A minibinder for an actinomycete dehydrogenase

How does a small protein hold a surface that is partly polar backbone and partly hydrocarbon? The edge of a strand needs hydrogen-bond partners in exact register, while the helix beside it needs side chains of matching shape. That is the problem posed by our target, an NAD(P)-dependent dehydrogenase of the short-subunit alcohol dehydrogenase family, from Actinomycetes.

Here is the target: MDVGMEAFGVYAASKAATRSFARTWANELKGRGIRVNTVTPGPTDTPGLSGLAPDSEQAAGFRQHLATQVPLGRLGRPEEIAAAVAFLASEQSSFITGSSLYVDGGQNQI

And here is the starting binder, 64 residues long: PPVYDGIIVEYDKDKRTITLRSANGDDVVTVPASDIKGVEGDSENNEVIIRLKDGTTTIIKLPP

In silico complex, binder last:
């Protein structure tokens, strides 16, 4: 992918800026009893994906092709994102702050 | 690779509130932690739904 240095730099800066905001806020708020973390979803399986194809067979093929880009071999579900949010919003994560939690089937890590 | 608009999750122990923010700043939701009945996914709309004990819901949209 040759998106030019300017476009590639914008992508890298935006992603780094998102992670930087969470770390910065967690550090600035640590004395106030506030935890700050991020949830970064990967691709999810939604009805909108089916609407991108002319029929159900082609929609299934398109969804399968996207799934090959994910190490776990499938798209995620919004319920799986919601579970991560619930965890970080609870006392079960009381020792977690300044972290980024990728719920992406390994897409951005492997 | 896509630009990620993640969800920022803030838990304020002293106020007992939870704030969810989209990374791009378009959506911000703050709810009392004690009011949360459940947190669910909605695949039809690609959203996370927060159900409160009083029967109301609030929503944060997931990135496309």
């Amino acid at each position: 992918m040759d998106v030019g240095m300017e476009a590639f730099g914008v992508y890298a800066a935006s992603k780094a800026a998102t992670r930087s905001f969470a770390r910065t806020w967690a550090n600035e708020l640590k004395g106030r009893g506030i935890r700050v973390n991020t949830v970064t979803p990967g691709p999810t399986d939604t009805p909108g994906l089916s609407g991108l194809a002319p029929d159900s067979e082609q929609a299934a093929g398109f969804r399968q092709h996207l799934a090959t880009q994910v190490p776990l071999g499938r798209l995620g579900r919004p319920e799986e994102i919601a579970a991560a949010v619930a965890f970080l919003a609870s006392e079960q994560s009381s020792f977690i702050t300044g972290s980024s939690l990728y719920v992406d089937g390994g897409q951005n890590q492997i | 690779p896509p630009v990620y608009d993640g969800i920022i999750v803030e838990y304020d122990k002293d106020k007992r509130t939870i704030t969810l923010r989209s990374a791009n700043g378009d959506d911000v939701v703050t709810v009392p932690a004690s009011d949360i009945k459940g947190v669910e996914g909605d695949s039809e709309n690609n959203e996370v739904i927060i159900r409160l004990k009083d029967g109301t819901t609030t929503i944060i949209k997931l990135p496309p």

The binder's first strand pairs with target residues Arg35 to Val39, and its other strands face the helix running from about Pro78 to Ala89. Every structure here, and every gain, loss or tie, is a computational estimate rather than a measurement. Replacements are always in the binder, and each variant builds on the best design so far.

1. We begin with p.Glu40Phe and p.Val48Trp. Glu40 grazes target Ala82, and Val48 rests against it. Predicted binding by this variant trails that of the starting design. Phe40 meets target Thr44, Thr46 and Pro78, Trp48 meets target Pro41, and the binder shifts, pulling its Val9 off target Leu88 and Ala89. The two rings together are probably too bulky for the original fit.

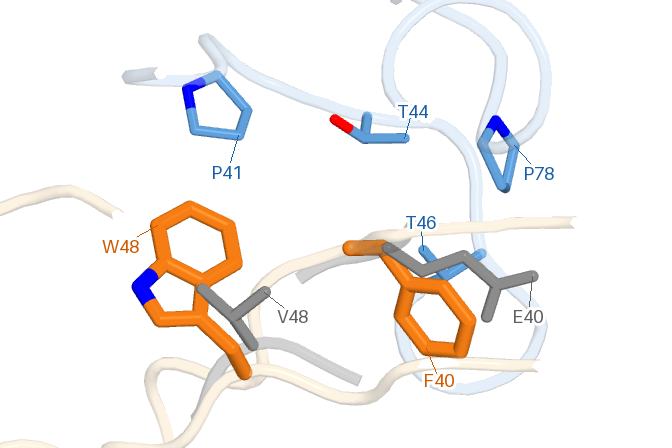
Replacements p.Glu40Phe and p.Val48Trp near target Pro41, Thr44, Thr46 and Pro78, with the old binder laid onto the new pose, old side chains gray, new ones orange and target residues blue. Dashes in these pictures mark polar contacts in a single prediction; the text goes by what most predictions agree on, which may be fewer bonds.

2. Next come p.Val39Ala and p.Glu44Tyr. The binder's Val39 sits against target Ala82 and Ala86, while its Glu44, in a loop, brushes target Pro47. With these replacements, the binder is predicted to grip the target worse. No reliable bound arrangement emerges, but alanine may be too short to cover that patch of helix.

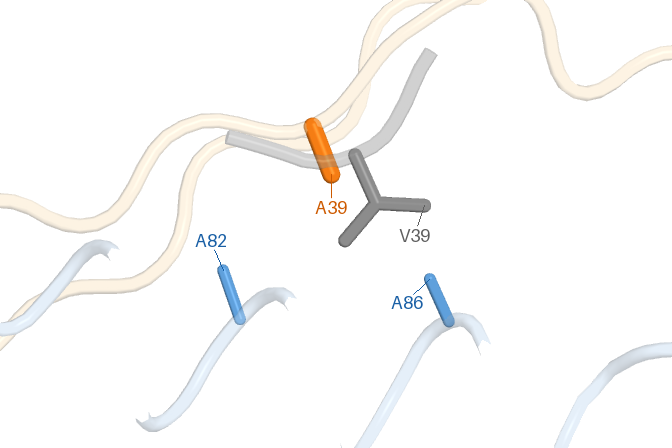
Replacement p.Val39Ala, laid onto the earlier pose, beside target Ala82 and Ala86.

3. Now p.Val39Met changes that same valine, while p.Asp12Leu changes a first-strand residue lying against target Ile34. Binding-wise, the modelled variant is severely impaired. Its placement is uncertain, so contacts cannot tell us which replacement is responsible.

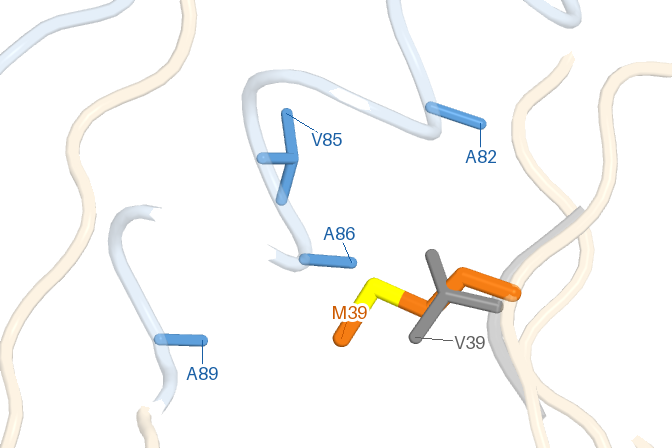
Replacement p.Val39Met with target Ala82, Val85, Ala86 and Ala89.

4. In the loop after the first strand, we have p.Lys13Thr and p.Asp14Arg. Lys13 shares a backbone hydrogen bond with target Gly33, and Asp14 skims target Arg32 and Gly33. Seemingly, this variant's predicted affinity is higher than that of the starting design, and both replacements carry forward. Thr13 adds packing and a second hydrogen bond to Gly33. Arg14 lies along target Arg32 and bonds to the backbone there and at Gly31. The pair likely helps by satisfying exposed backbone groups in the target's loop.

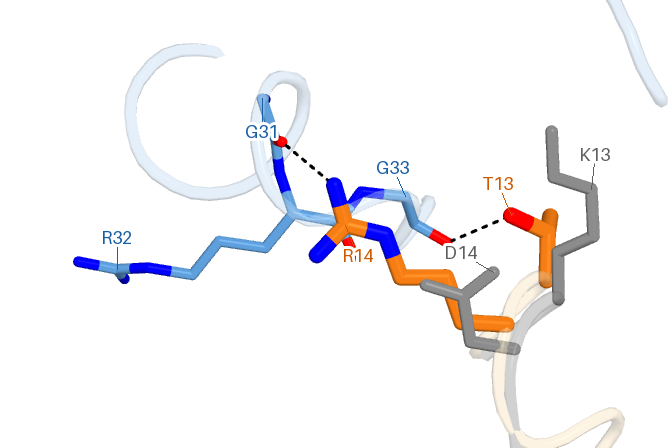
Replacements p.Lys13Thr and p.Asp14Arg with target Gly31, Arg32 and Gly33.

5. Consider p.Glu10Ala and p.Leu20Gly. Glu10 contacts target Val36, and Leu20, on the binder's second strand, contacts target Val85. Computed binding falls far behind that of the best design so far. There is no dependable pose, though both replacements remove packing atoms, and glycine may also loosen the strand.

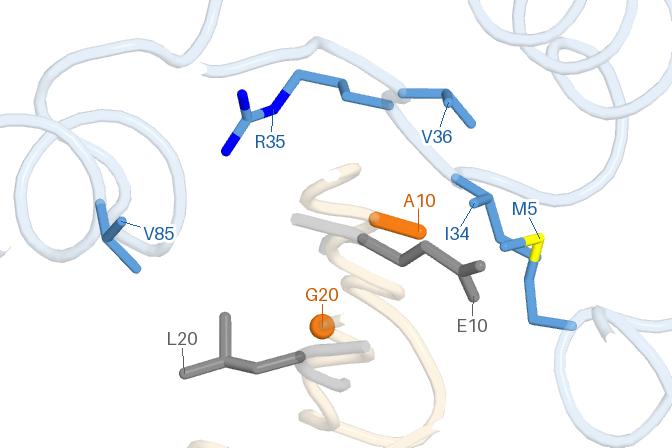
Replacements p.Glu10Ala and p.Leu20Gly with target Ile34, Arg35, Val36 and Val85.

6. Here p.Val9Lys accompanies p.Asp12Leu. Val9 pairs its backbone with target Asn37 and nestles against Leu88 and Ala89, while Asp12 touches target Ile34. With this pair, the binder is expected to grip far worse. It cannot be placed with confidence. Burying a charge is plausibly costly, but Leu12 could also be responsible.

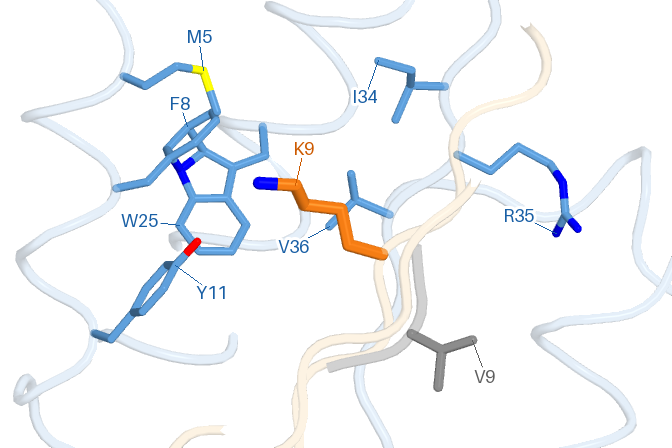
Replacement p.Val9Lys with target residues including Trp25, Ile34, Arg35 and Val36.

7. We turn to two loops, with p.Val3Trp and p.Glu44Ile. Val3 only just reaches target Ser14 and Lys15, as Glu44 does target Pro47. In predicted binding, the variant is impaired. Neither new side chain holds a lasting contact, so the added hydrophobic surface perhaps stays exposed for no return.

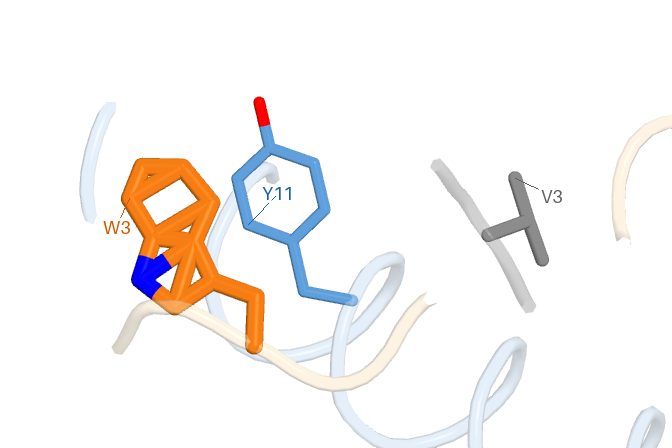
Replacement p.Val3Trp near target Tyr11, with the old binder laid onto the new pose.

8. Take p.Val3His, at that same lightly engaged position, with p.Arg14Lys, where arginine bonds to the backbone of target Gly31 and Arg32. The computed affinity seems about the same, and neither replacement is kept. His3 finds no steady partner, and Lys14 loses the hydrogen bonds but still leans on Arg32. Those bonds may therefore be dispensable.

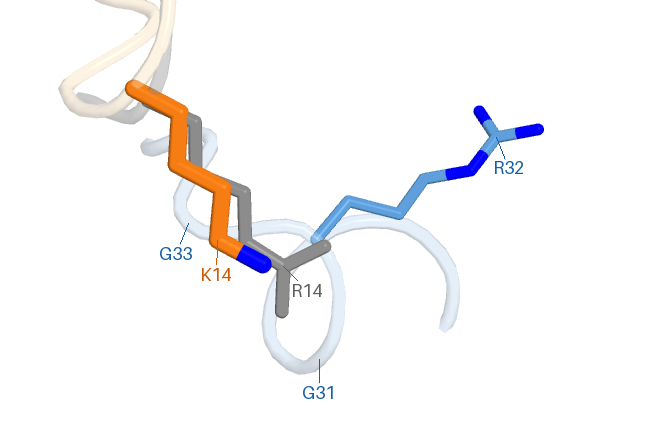
Replacement p.Arg14Lys with target Gly31, Arg32 and Gly33.

9. Next are p.Val9Ala, facing target Leu88 and Ala89, and p.Glu44Lys, at the fringe of target Pro47. Predicted binding trails that of the best design so far. Ala9 keeps the backbone bond to target Asn37 but reaches neither helix residue, while Lys44 remains peripheral. The lost packing is the likelier cause.

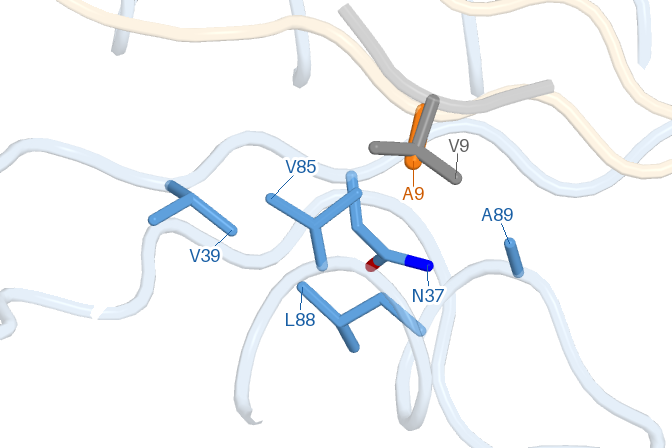
Replacement p.Val9Ala with target Asn37, Val85, Leu88 and Ala89.

10. Now we pair p.Val3Ala, near target Ser14 and Lys15, with p.Thr13Asn, where threonine makes two hydrogen bonds to target Gly33. With these, the modelled binder grips about the same, and we keep neither. Ala3 has no stable contact. Asn13 loses some packing but retains both bonds, suggesting that either small polar side chain can serve.

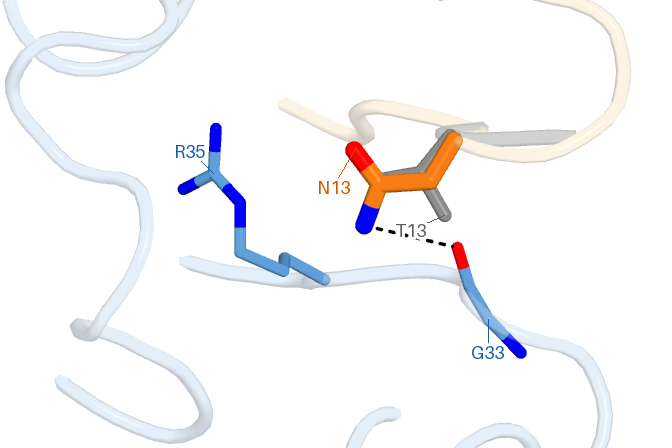
Replacement p.Thr13Asn with target Gly33 and Arg35.

11. This variant combines p.Asp12Val and p.Gly41Val. Asp12 rests on target Ile34, and Gly41, on the binder's fourth strand, lightly touches target Pro78, Glu79 and Ala82. Binding-wise, it is predicted to be greatly impaired. Without a trustworthy pose, we can only suspect that Val41 crowds the helix, that the aspartate matters, or both.

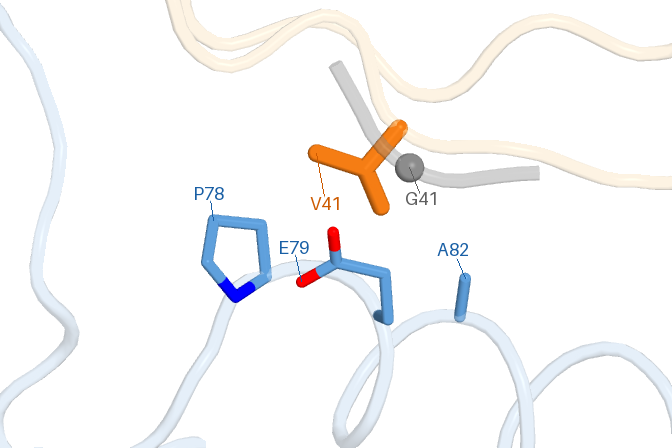
Replacement p.Gly41Val with target Pro78, Glu79 and Ala82.

12. Here p.Val3His joins p.Glu10Ile. Val3 grazes target Ser14 and Lys15, and Glu10 lies against target Val36. Seemingly, the predicted affinity is higher, and this becomes the best design so far. Ile10 contacts both Val36 and Trp25 of the target, whereas His3 merely brushes Ser14. Trading a carboxylate for hydrocarbon beside two nonpolar residues probably helps, although that replacement is never tested alone.

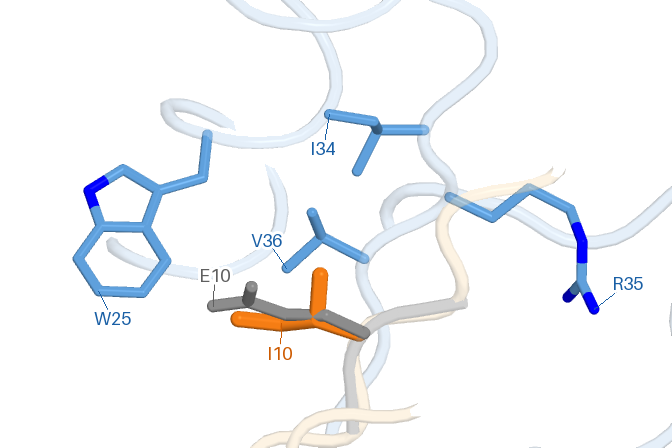
Replacement p.Glu10Ile with target Trp25, Ile34, Arg35 and Val36.

13. Consider p.Gly6Ser and p.Thr13Lys. Gly6, just before the first strand, skims target Val39, Thr40 and Pro41, while Thr13 holds target Gly33. Computed binding lags behind that of the best design so far. Ser6 gains contact with target Thr18 and a hydrogen bond to target Thr40, but Lys13 keeps only its backbone bond. The loss at Gly33 may outweigh those gains.

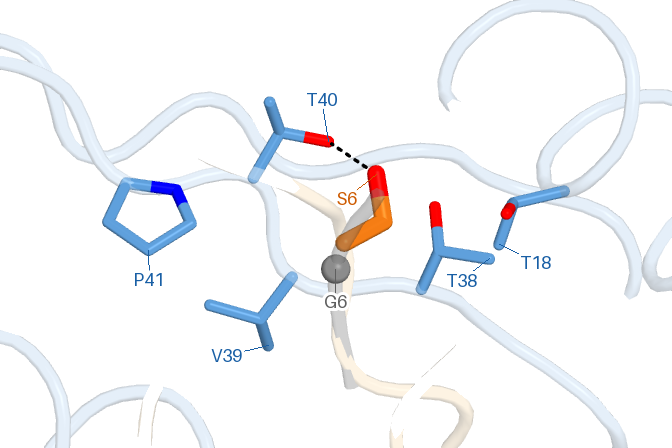
Replacement p.Gly6Ser with target Thr18, Thr38 and Thr40.

14. Next come p.Ile10Tyr, against target Trp25 and Val36, and p.Glu44Asp, near target Pro47. With these, the binder is expected to grip about as well, and neither is adopted. Tyr10 keeps Val36 and exchanges Trp25 for target Leu29 and Ile34, while Asp44 stays marginal. One set of nonpolar contacts apparently substitutes for another.

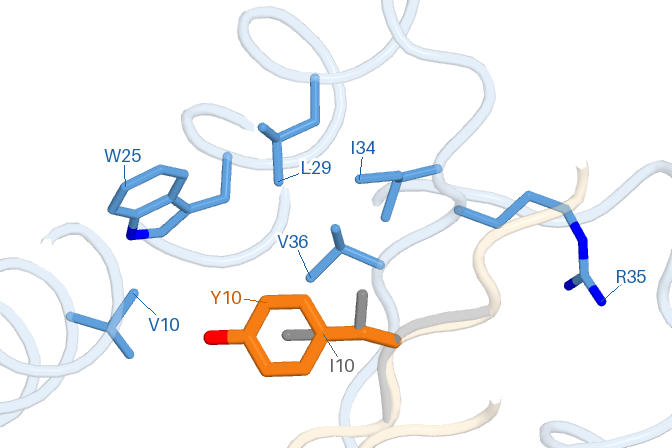
Replacement p.Ile10Tyr with target Trp25, Leu29, Ile34 and Val36.

15. Now take p.Val9Ile, against target Leu88 and Ala89, and p.Gly41Asn, close to target Pro78, Glu79 and Ala82. In modelled binding, the variant is badly impaired. Ile9 retains its contacts and adds target Val39. Asn41 finds no lasting partner, binder Asn46 leaves target Thr44 and Thr46, and binder Leu62 leaves target Pro78. This suggests that a side chain at position 41 disturbs the nearby fit.

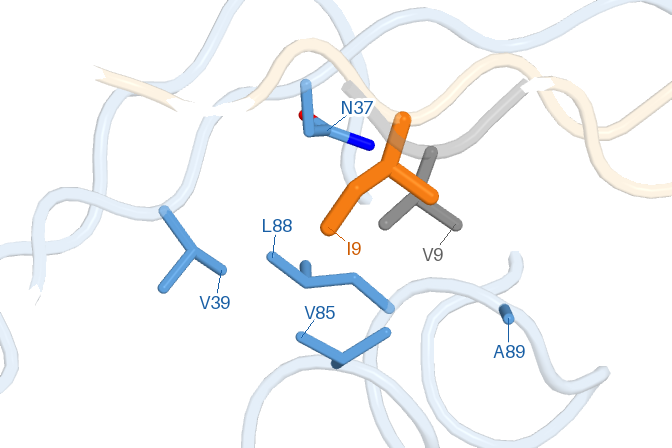
Replacement p.Val9Ile with target Asn37, Val39, Leu88 and Ala89.

16. We move to p.Ile8Thr and p.Val48Leu. Ile8 now only grazes target Trp25 and Val36 to Thr38, while Val48, on the fifth strand, meets target Ile81 and Ala82. The computed affinity appears higher than that of the best design so far, and both replacements stay. Thr8 remains lightly engaged, and Leu48 extends to target Val85. Fuller coverage of the helix likely helps, even though binder Val39 gives up Val85 and binder Asn46 loses its bond to target Thr44.

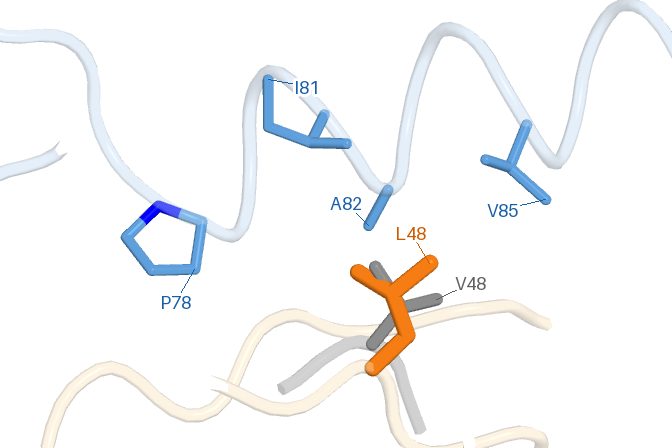
Replacement p.Val48Leu with target Pro78, Ile81, Ala82 and Val85.

17. Here we have p.Gly6Pro and p.Asn46His. Gly6 brushes target Thr18, Val39 and Thr40, and Asn46 rests on target Thr46. Predicted binding trails that of the best design so far. Pro6 presses against target Thr18, Thr38 and Thr40, and His46 keeps Thr46, so contacts do not explain the decline. The loop may need glycine's flexibility.

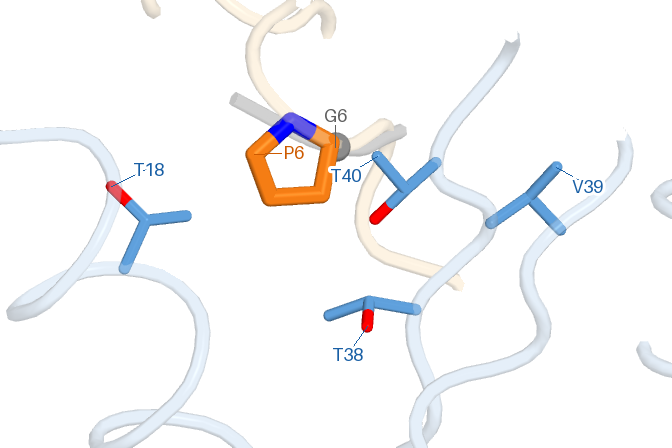
Replacement p.Gly6Pro with target Thr18, Thr38, Val39 and Thr40.

The best design overall is variant 16, carrying p.Val3His, p.Ile8Thr, p.Glu10Ile, p.Lys13Thr, p.Asp14Arg and p.Val48Leu. Its interface is modelled with confidence, and it is predicted to bind far better than the start.

Its sequence is: PPHYDGITVIYDTRKRTITLRSANGDDVVTVPASDIKGVEGDSENNELIIRLKDGTTTIIKLPP

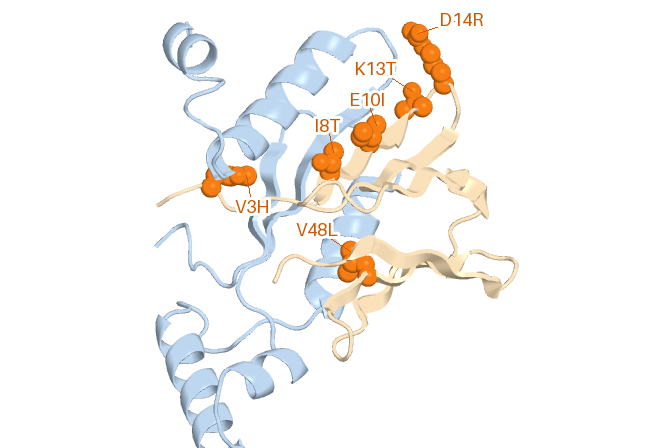
The final complex, with the target pale blue, the binder pale orange and side chains that differ from the start as orange spheres.

So what does this target want? The predictions favor a strand that pairs its backbone through binder positions 7, 9, 11 and 13. They favor valine at 9 against target Leu88 and Ala89, and isoleucine or tyrosine at 10 over target Val36. At the target's Gly31 to Gly33 loop, they prefer threonine or asparagine at binder position 13, with arginine or lysine at 14. Against the helix, they favor medium aliphatic side chains, such as the binder's Leu20, Val39 and Leu48.

Because replacements come in pairs, the warnings are tentative. The predictions favor keeping the binder's Gly6, Asp12 and Gly41, and avoiding a charge or a shorter side chain at 9, paired aromatic rings at 40 and 48, and bulky hydrophobic groups at the peripheral positions 3 and 44.